Binding a helical patch on an extracellular matrix protein 1-like target

A phenylalanine at the end of a helix is the landmark of this site. It lies on an extracellular matrix protein 1-like protein from Syngnathidae, the seahorse and pipefish family, and the sequence used may be a single domain. The binder is an 87-residue miniprotein. Every structure and binding outcome here is inferred by computation, and none is measured.

Target sequence: PPARPTTLNLPAICSQGQGRPRYPESFFPRSGAGHFRRRAKAINRLESWYAHCCCLDTEDRDAAVLCCTRQAWKQALGQFCIEEFGTMTAHYECCRKQGDERWTCFDSELPNPDYLATPGYIAPTMPVEPDFAFDPIAC

Starting binder: MLTKEELEFFLMILEEVENNSDDPPFKEAVFKFLAKEMSALGPGGKLNKASFKSFVKFARSYVRSLLKKGISGVSLRDILREYIKSQ

Computed backbone of the complex, before any changes:
Amino acid sequence: PPARPTTLNLPAICSQGQGRPRYPESFFPRSGAGHFRRRAKAINRLESWYAHCCCLDTEDRDAAVLCCTRQAWKQALGQFCIEEFGTMTAHYECCRKQGDERWTCFDSELPNPDYLATPGYIAPTMPVEPDFAFDPIAC
Amino acid sequence: MLTKEELEFFLMILEEVENNSDDPPFKEAVFKFLAKEMSALGPGGKLNKASFKSFVKFARSYVRSLLKKGISGVSLRDILREYIKSQ
């Protein structure tokens, strides 16, 4: 899972999303890929919800976009963790932690913390991911 | 069927939701997952924001009871059905 949105990586989140991986349904084999499928779903949700956040047009836009992407990050990882429960296989280690320890655990894994695009890659067109509940009051 | 470890994980999630960790995005993720699972039970399976708090209290107590007795082999859907019966 990618690193937590920050003021430093937010420009890349909003400008380089087309160059980061997406996983259409055709990517997966029919069986034997459950853990990879769940990771891919979390990435697809994150990138879709980041695109939504990056289109916000409000007063103090940079703060609103940062808050939105941070909520998207937690919500997508929360869904990933609860879906690990639903399959009853091995739990991802960070999901077994509570509260801020969980989020620190995910943030301490460093898979592309600068949100760099893969050179030459263009992500396939993907459906908008539903069910993102952004709460601007909780900013 | 849920193992002891899976019941413990579920209990941890329920305790976090109930104990007011100030993490609305995480609570929302838990709510959406459980509401989807409840609706899959059929027409009598509904979980809304108002009943979610009641469910969390019920499920936390029920799972603690299962762990204390050493019971495994209960599914998530069995837990959801027990909540419906308790209503």

The landmark is target F85, which meets binder L2, F9, F10 and L76 in the starting model. The binder's first helix runs on toward target R96, Q98 and R102, while its second helix and the loop before it cover target Q71, K74, Q75, G78 and W103. Each trial makes one substitution in the best binder so far, called the current lead.

Trial 1. The substitution is M to Y at position 12, in the first helix. The methionine rests against target R96 and Q98 and has a backbone hydrogen bond with Q98. The change is likely a large setback. No reliable bound arrangement emerges, so the cause is uncertain, but a rigid ring may fit poorly where a flexible chain lay between long polar residues.

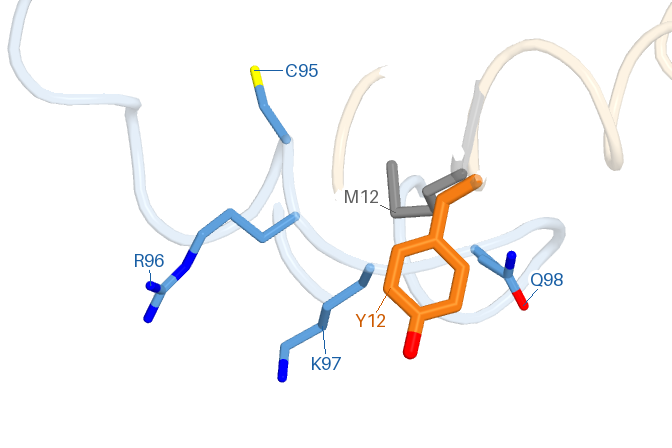
M to Y at position 12 near target R96 and Q98, with the old side chain gray, the new one orange and target residues blue. These views use one predicted model apiece and draw its polar contacts as dashes; the description keeps to bonds found in a majority of the models.

Trial 2. Next is E to I at position 16, a turn farther along. The glutamate touches target Q98, hydrogen-bonds to the backbone of G99 and forms a salt bridge with R102. When isoleucine is introduced, predicted binding is greatly weakened. The model cannot place the binder with confidence. A branched hydrocarbon probably leaves these polar partners unsatisfied.

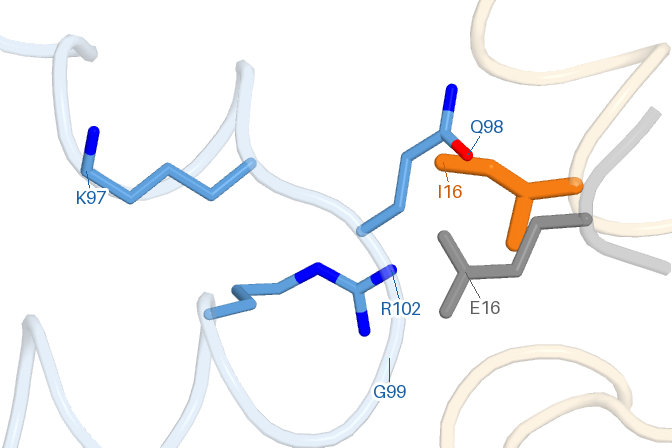
E to I at position 16, beside target Q98, G99 and R102.

Trial 3. E to L at position 16 replaces the same link to target Q98, G99 and R102. Predicted recognition of the target is far poorer than in the current lead, again without a dependable complex. Leucine suits helices better than isoleucine does, so their shared lack of polarity is the likelier fault.

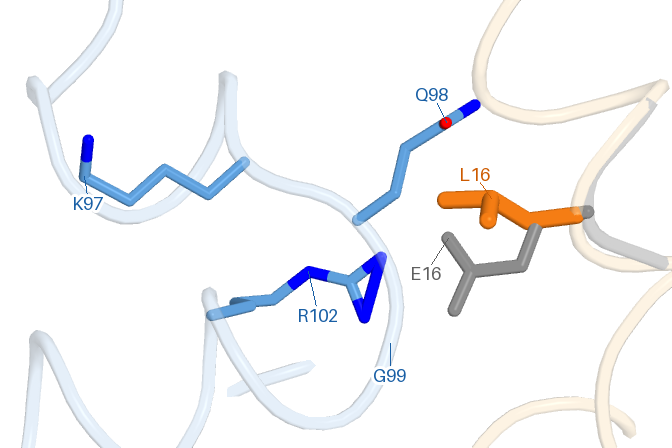
E to L at position 16, overlaid on the earlier design's pose, with target Q98, G99 and R102.

Trial 4. E to S at position 16 puts a short hydroxyl side chain in place of the glutamate that reaches target G99 and R102. The computed result is weaker binding, though the loss is smaller than with isoleucine or leucine. The binder's placement is uncertain. Serine remains polar, but the interface as it stands may not be able to spare the salt bridge.

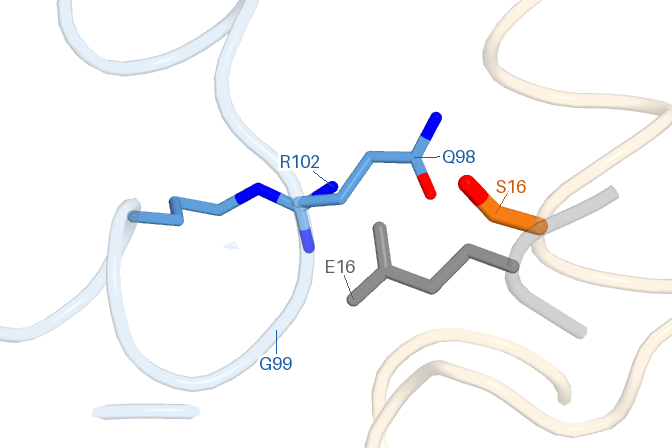
E to S at position 16, with target Q98, G99 and R102.

Trial 5. E to W at position 16 sets a large indole where the glutamate meets target Q98, G99 and R102. Binding probably deteriorates, and no trustworthy complex is obtained. Tryptophan can stack against arginine, which might explain why it fares less badly than the aliphatic residues, but no modelled contact confirms this.

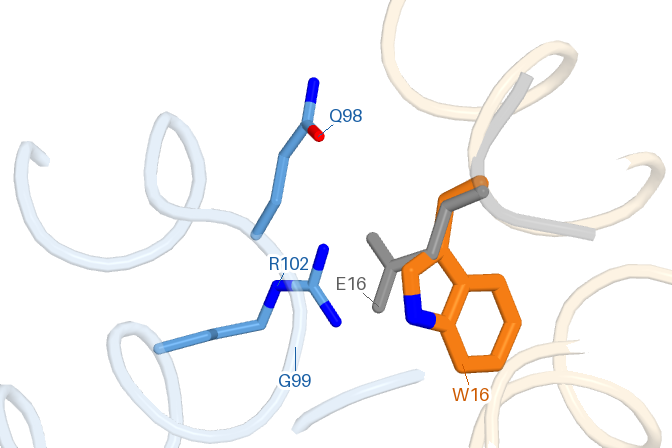
E to W at position 16, near target Q98, G99 and R102.

Trial 6. E to D at position 28 shortens a side chain in the second helix that leans on target A133. Given aspartate, the binder will likely bind worse. There is no convincing bound model, and so modest an original contact hardly explains the loss. Shorter reach or aspartate's lower preference for the interior of a helix may contribute.

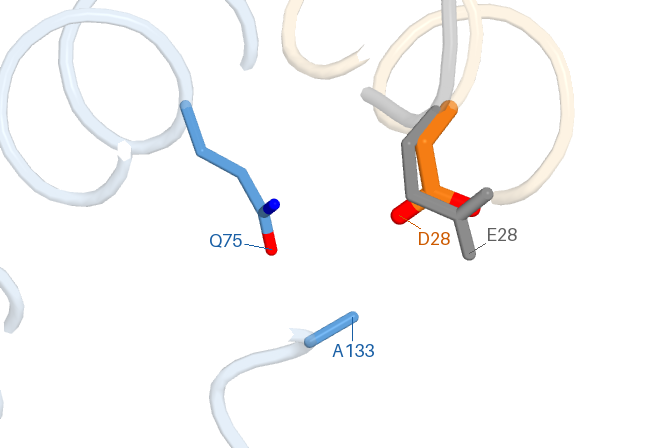
E to D at position 28, with target Q75 and A133.

Trial 7. P to A at position 25 alters the start of the second helix, where proline lies against target Q71, K74 and Q75. This is likely a setback, and the variant finds no well-defined position on the target. Alanine presumably gives up contact surface while offering these polar residues nothing in return. The starting binder remains the current lead.

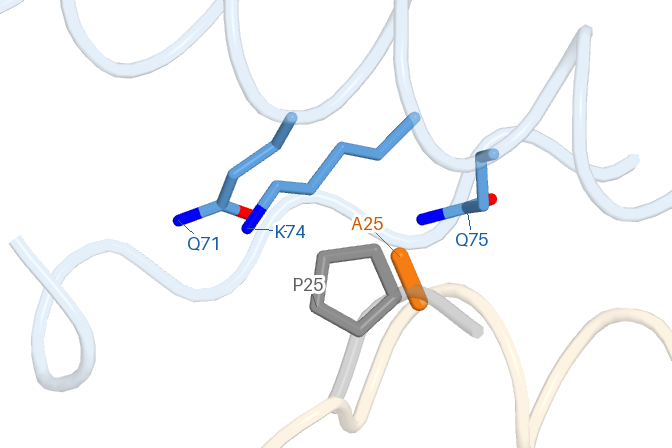
P to A at position 25, facing target Q71, K74 and Q75.

Trial 8. E to N at position 6 changes an early residue of the first helix, which touches target M88. With asparagine introduced, predicted binding improves. N6 lies against target F85 and hydrogen-bonds to its backbone. Carbonyls at a helix end often lack partners, and an amide can donate a hydrogen bond to them where a carboxylate cannot, which probably accounts for the gain. The variant becomes the current lead.

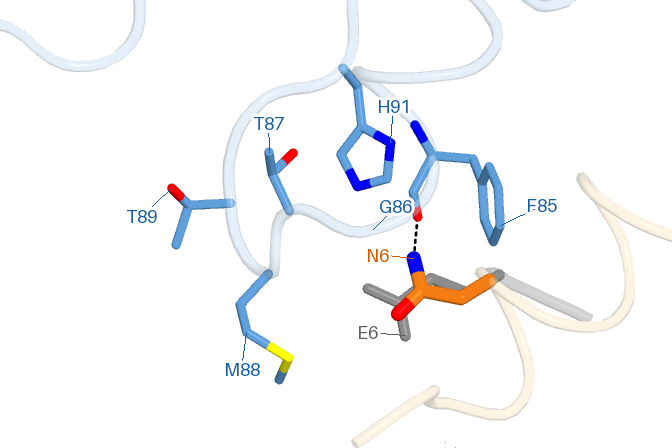
E to N at position 6, beside target F85, G86, T87 and M88.

Trial 9. F to Y at position 9 adds a hydroxyl to a ring that now contacts target F85, C95 and R96. Predicted recognition is improved over the current lead. Y9 hydrogen-bonds to the backbone of target C81 and nestles among C81, E84, F85, H91 and C95. Binder N6 trades its packing on F85 for a hydrogen bond to the backbone of T87. The hydroxyl seems to anchor the ring without sacrificing its aromatic surface, and Y9 is kept.

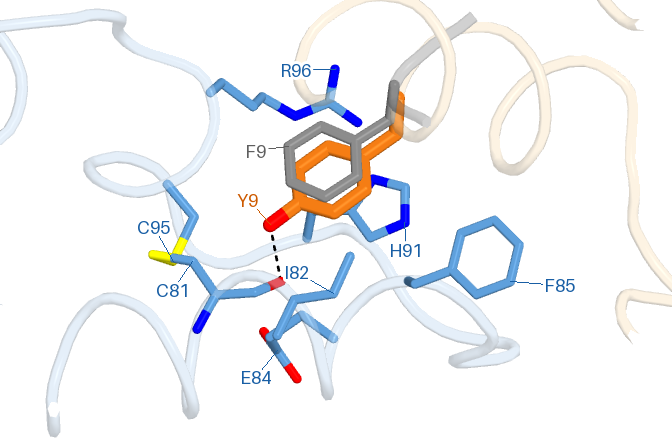
F to Y at position 9, among target C81, E84, F85, H91 and C95.

Trial 10. Y to R at position 9 replaces the ring that is bonded to target C81 and surrounded by E84, F85, H91 and C95. The calculation gives much weaker binding. Of those partners, R9 retains only F85. Binder N6 loses its bond to target T87, and a new salt bridge from binder E5 to target R96 does not compensate. A flexible, charged chain apparently cannot fill this recess as a ring does.

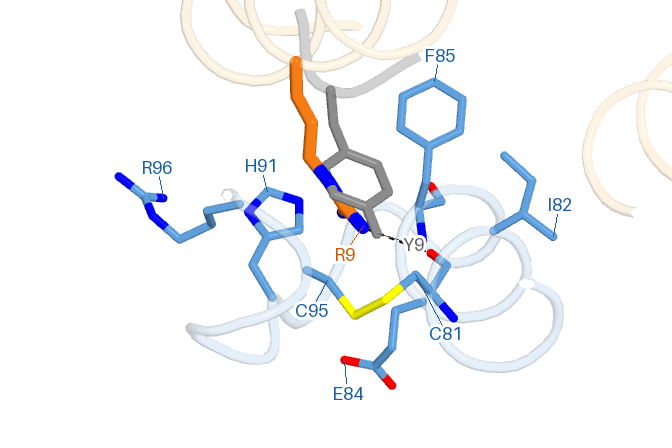
Y to R at position 9, with target C81, E84, F85, H91 and C95.

Trial 11. E to S at position 16 is now made in the lead carrying N6 and Y9, where the glutamate still engages target Q98, G99 and R102. Binding probably improves. S16 keeps the contact with Q98 and hydrogen-bonds to R102, although binder M12 lets go of Q98. The contacts do not fully explain the reversal from trial 4. Perhaps firmer anchoring around F85 makes the salt bridge dispensable and lets a smaller polar residue settle in. S16 is carried forward.

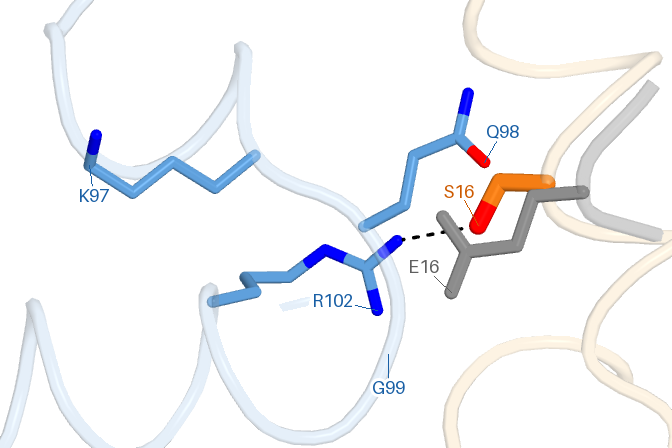
E to S at position 16 in the binder carrying N6 and Y9, with target Q98, G99 and R102.

Trial 12. F to W at position 10 enlarges a first-helix ring that spans target I82 and F85. With tryptophan, the binder will likely bind far worse. W10 touches I82 but no longer F85. Binder L2 also leaves F85, and N6 loses its contacts with target G86 and T87. Despite a few new contacts elsewhere, the larger ring seems to dislodge this end of the helix.

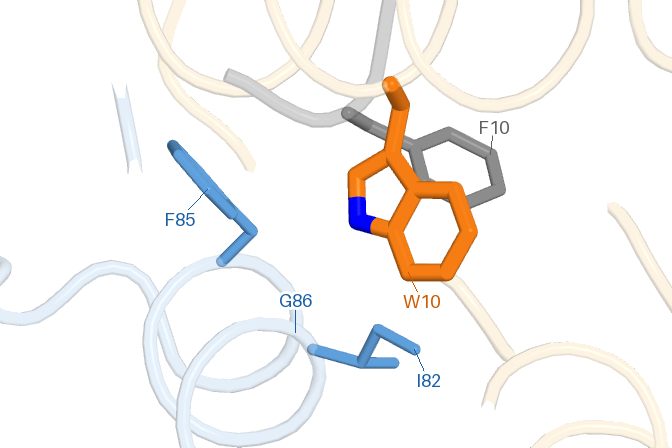
F to W at position 10, next to target I82, F85 and G86.

Trial 13. P to D at position 25 replaces a proline that, in the current lead, touches target Q71 and K74. The substitution is likely an improvement. D25 keeps both neighbors and adds packing and a hydrogen bond with Q75. Unlike alanine, tried in the starting binder, it supplies a polar partner for this surface. Aspartate also suits the first turn of a helix, and nearby K74 may favor its charge, though no salt bridge is modelled. D25 joins the current lead.

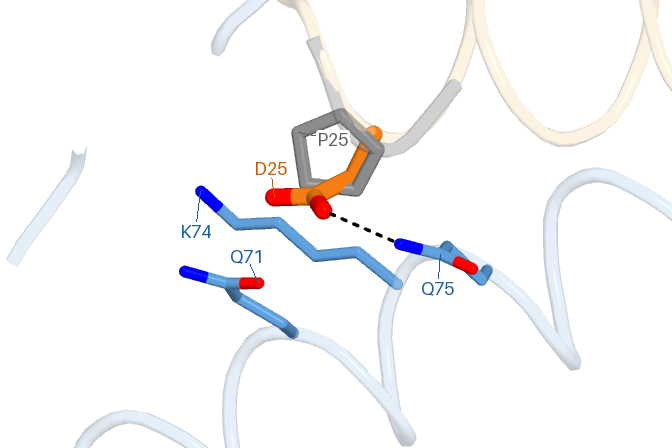
P to D at position 25, facing target Q71, K74 and Q75.

Trial 14. F to T at position 26 changes the adjacent residue, whose ring lies over target G78 and against R102 and W103. When threonine is introduced, predicted binding is sharply weakened. T26 only grazes R102 and W103. Binder S16 and D23 lose their polar links to R102, and binder N20 its hydrogen bond to Q98. The ring probably fills the space left by the glycine and supports the surrounding polar network.

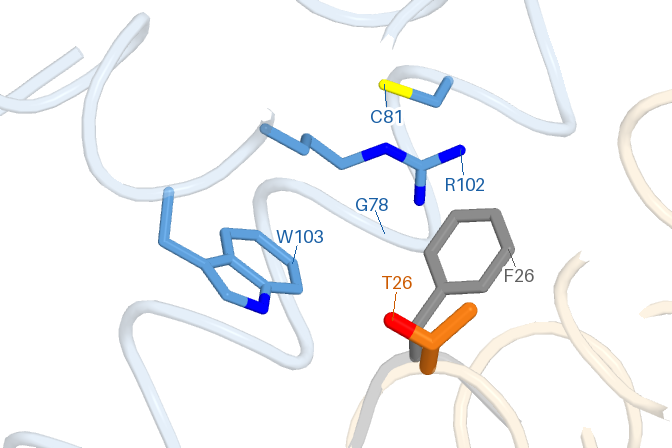
F to T at position 26, with target G78, R102 and W103.

Trial 15. N to K at position 6 replaces the amide that hydrogen-bonds to the backbone of target F85 and T87 and touches F85 and G86. Predicted recognition is poorer than in the current lead. K6 makes its own hydrogen bonds to E84 and T87, and binder D22 gains bonds to target G99 and R102. However, the F85 backbone bond disappears, binder Y9 loses target E84, and binder F10 loses target I82. The longer side chain may buy its polar contacts at the cost of close packing.

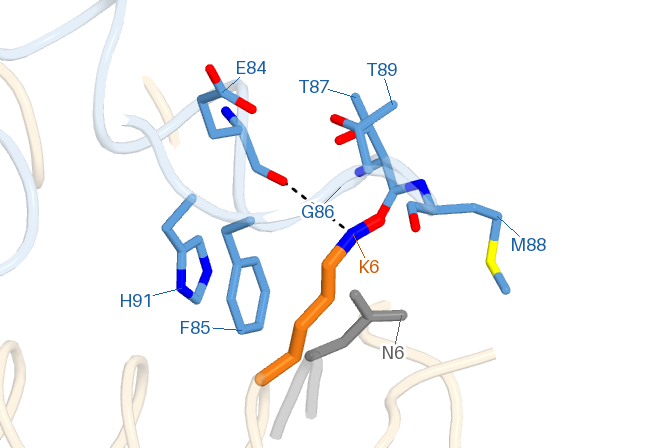
N to K at position 6, near target E84, F85, G86 and T87.

Trial 16. F to Y at position 26 adds a hydroxyl to the ring seated against target G78, R102 and W103. Computed binding is essentially unaltered. Y26 keeps the same neighbors and forms no new hydrogen bond, while binder K32 picks up a contact with target D131. The ring appears to do the work, since this hydroxyl, unlike that of Y9, finds no partner. The current lead retains F26.

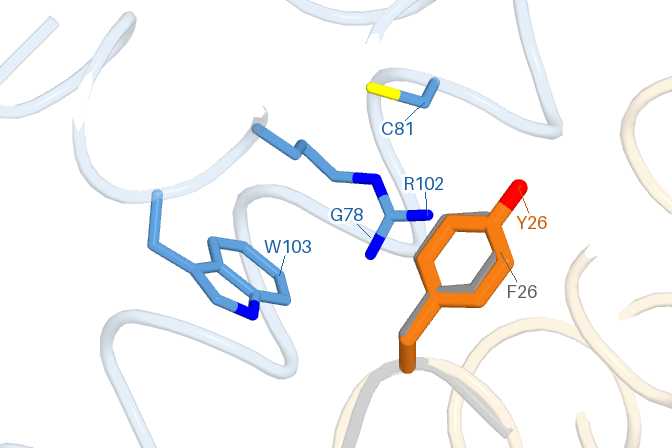
F to Y at position 26, with target G78, R102 and W103.

The best design overall comes from trial 13 and carries N6, Y9, S16 and D25. It is predicted to bind far better than the starting binder, with a confidently modelled interface.

Final binder: MLTKENLEYFLMILESVENNSDDPDFKEAVFKFLAKEMSALGPGGKLNKASFKSFVKFARSYVRSLLKKGISGVSLRDILREYIKSQ

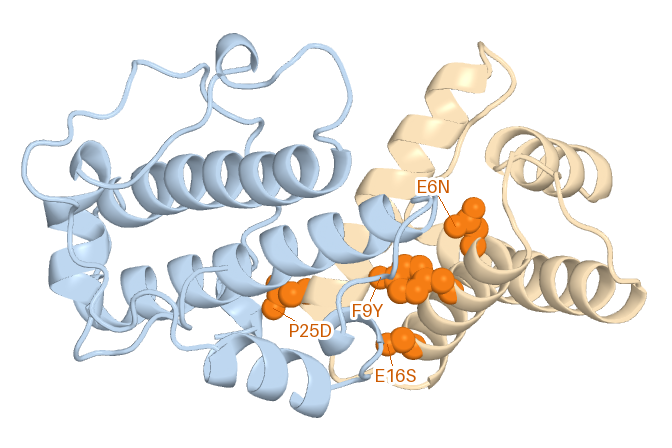
The final complex, with the target pale blue, the binder pale orange and the side chains that differ from the start shown as orange spheres.

The predictions favor a binder that surrounds target I82 and F85 with well-fitted nonpolar side chains, here L2, F10, I13, F33 and L76, and that satisfies the nearby target backbone. Position 9 does best with tyrosine, which both packs and bonds to C81, and position 6 with a compact amide that reaches F85 and T87. Position 26 needs an aromatic ring, phenylalanine or tyrosine, against G78, R102 and W103. At the polar margins, the models prefer aspartate at position 25 facing Q75 and a polar partner for R102 at position 16, with serine favored only once N6 and Y9 are present.

The predictions argue against larger rings at positions 10 and 12, long basic residues at 6 and 9, hydrophobic residues at 16, and trimming position 25 to alanine, 26 to threonine or 28 to aspartate. Several of these were tried only in the starting binder, and position 16 shows that a predicted preference can change with the rest of the interface.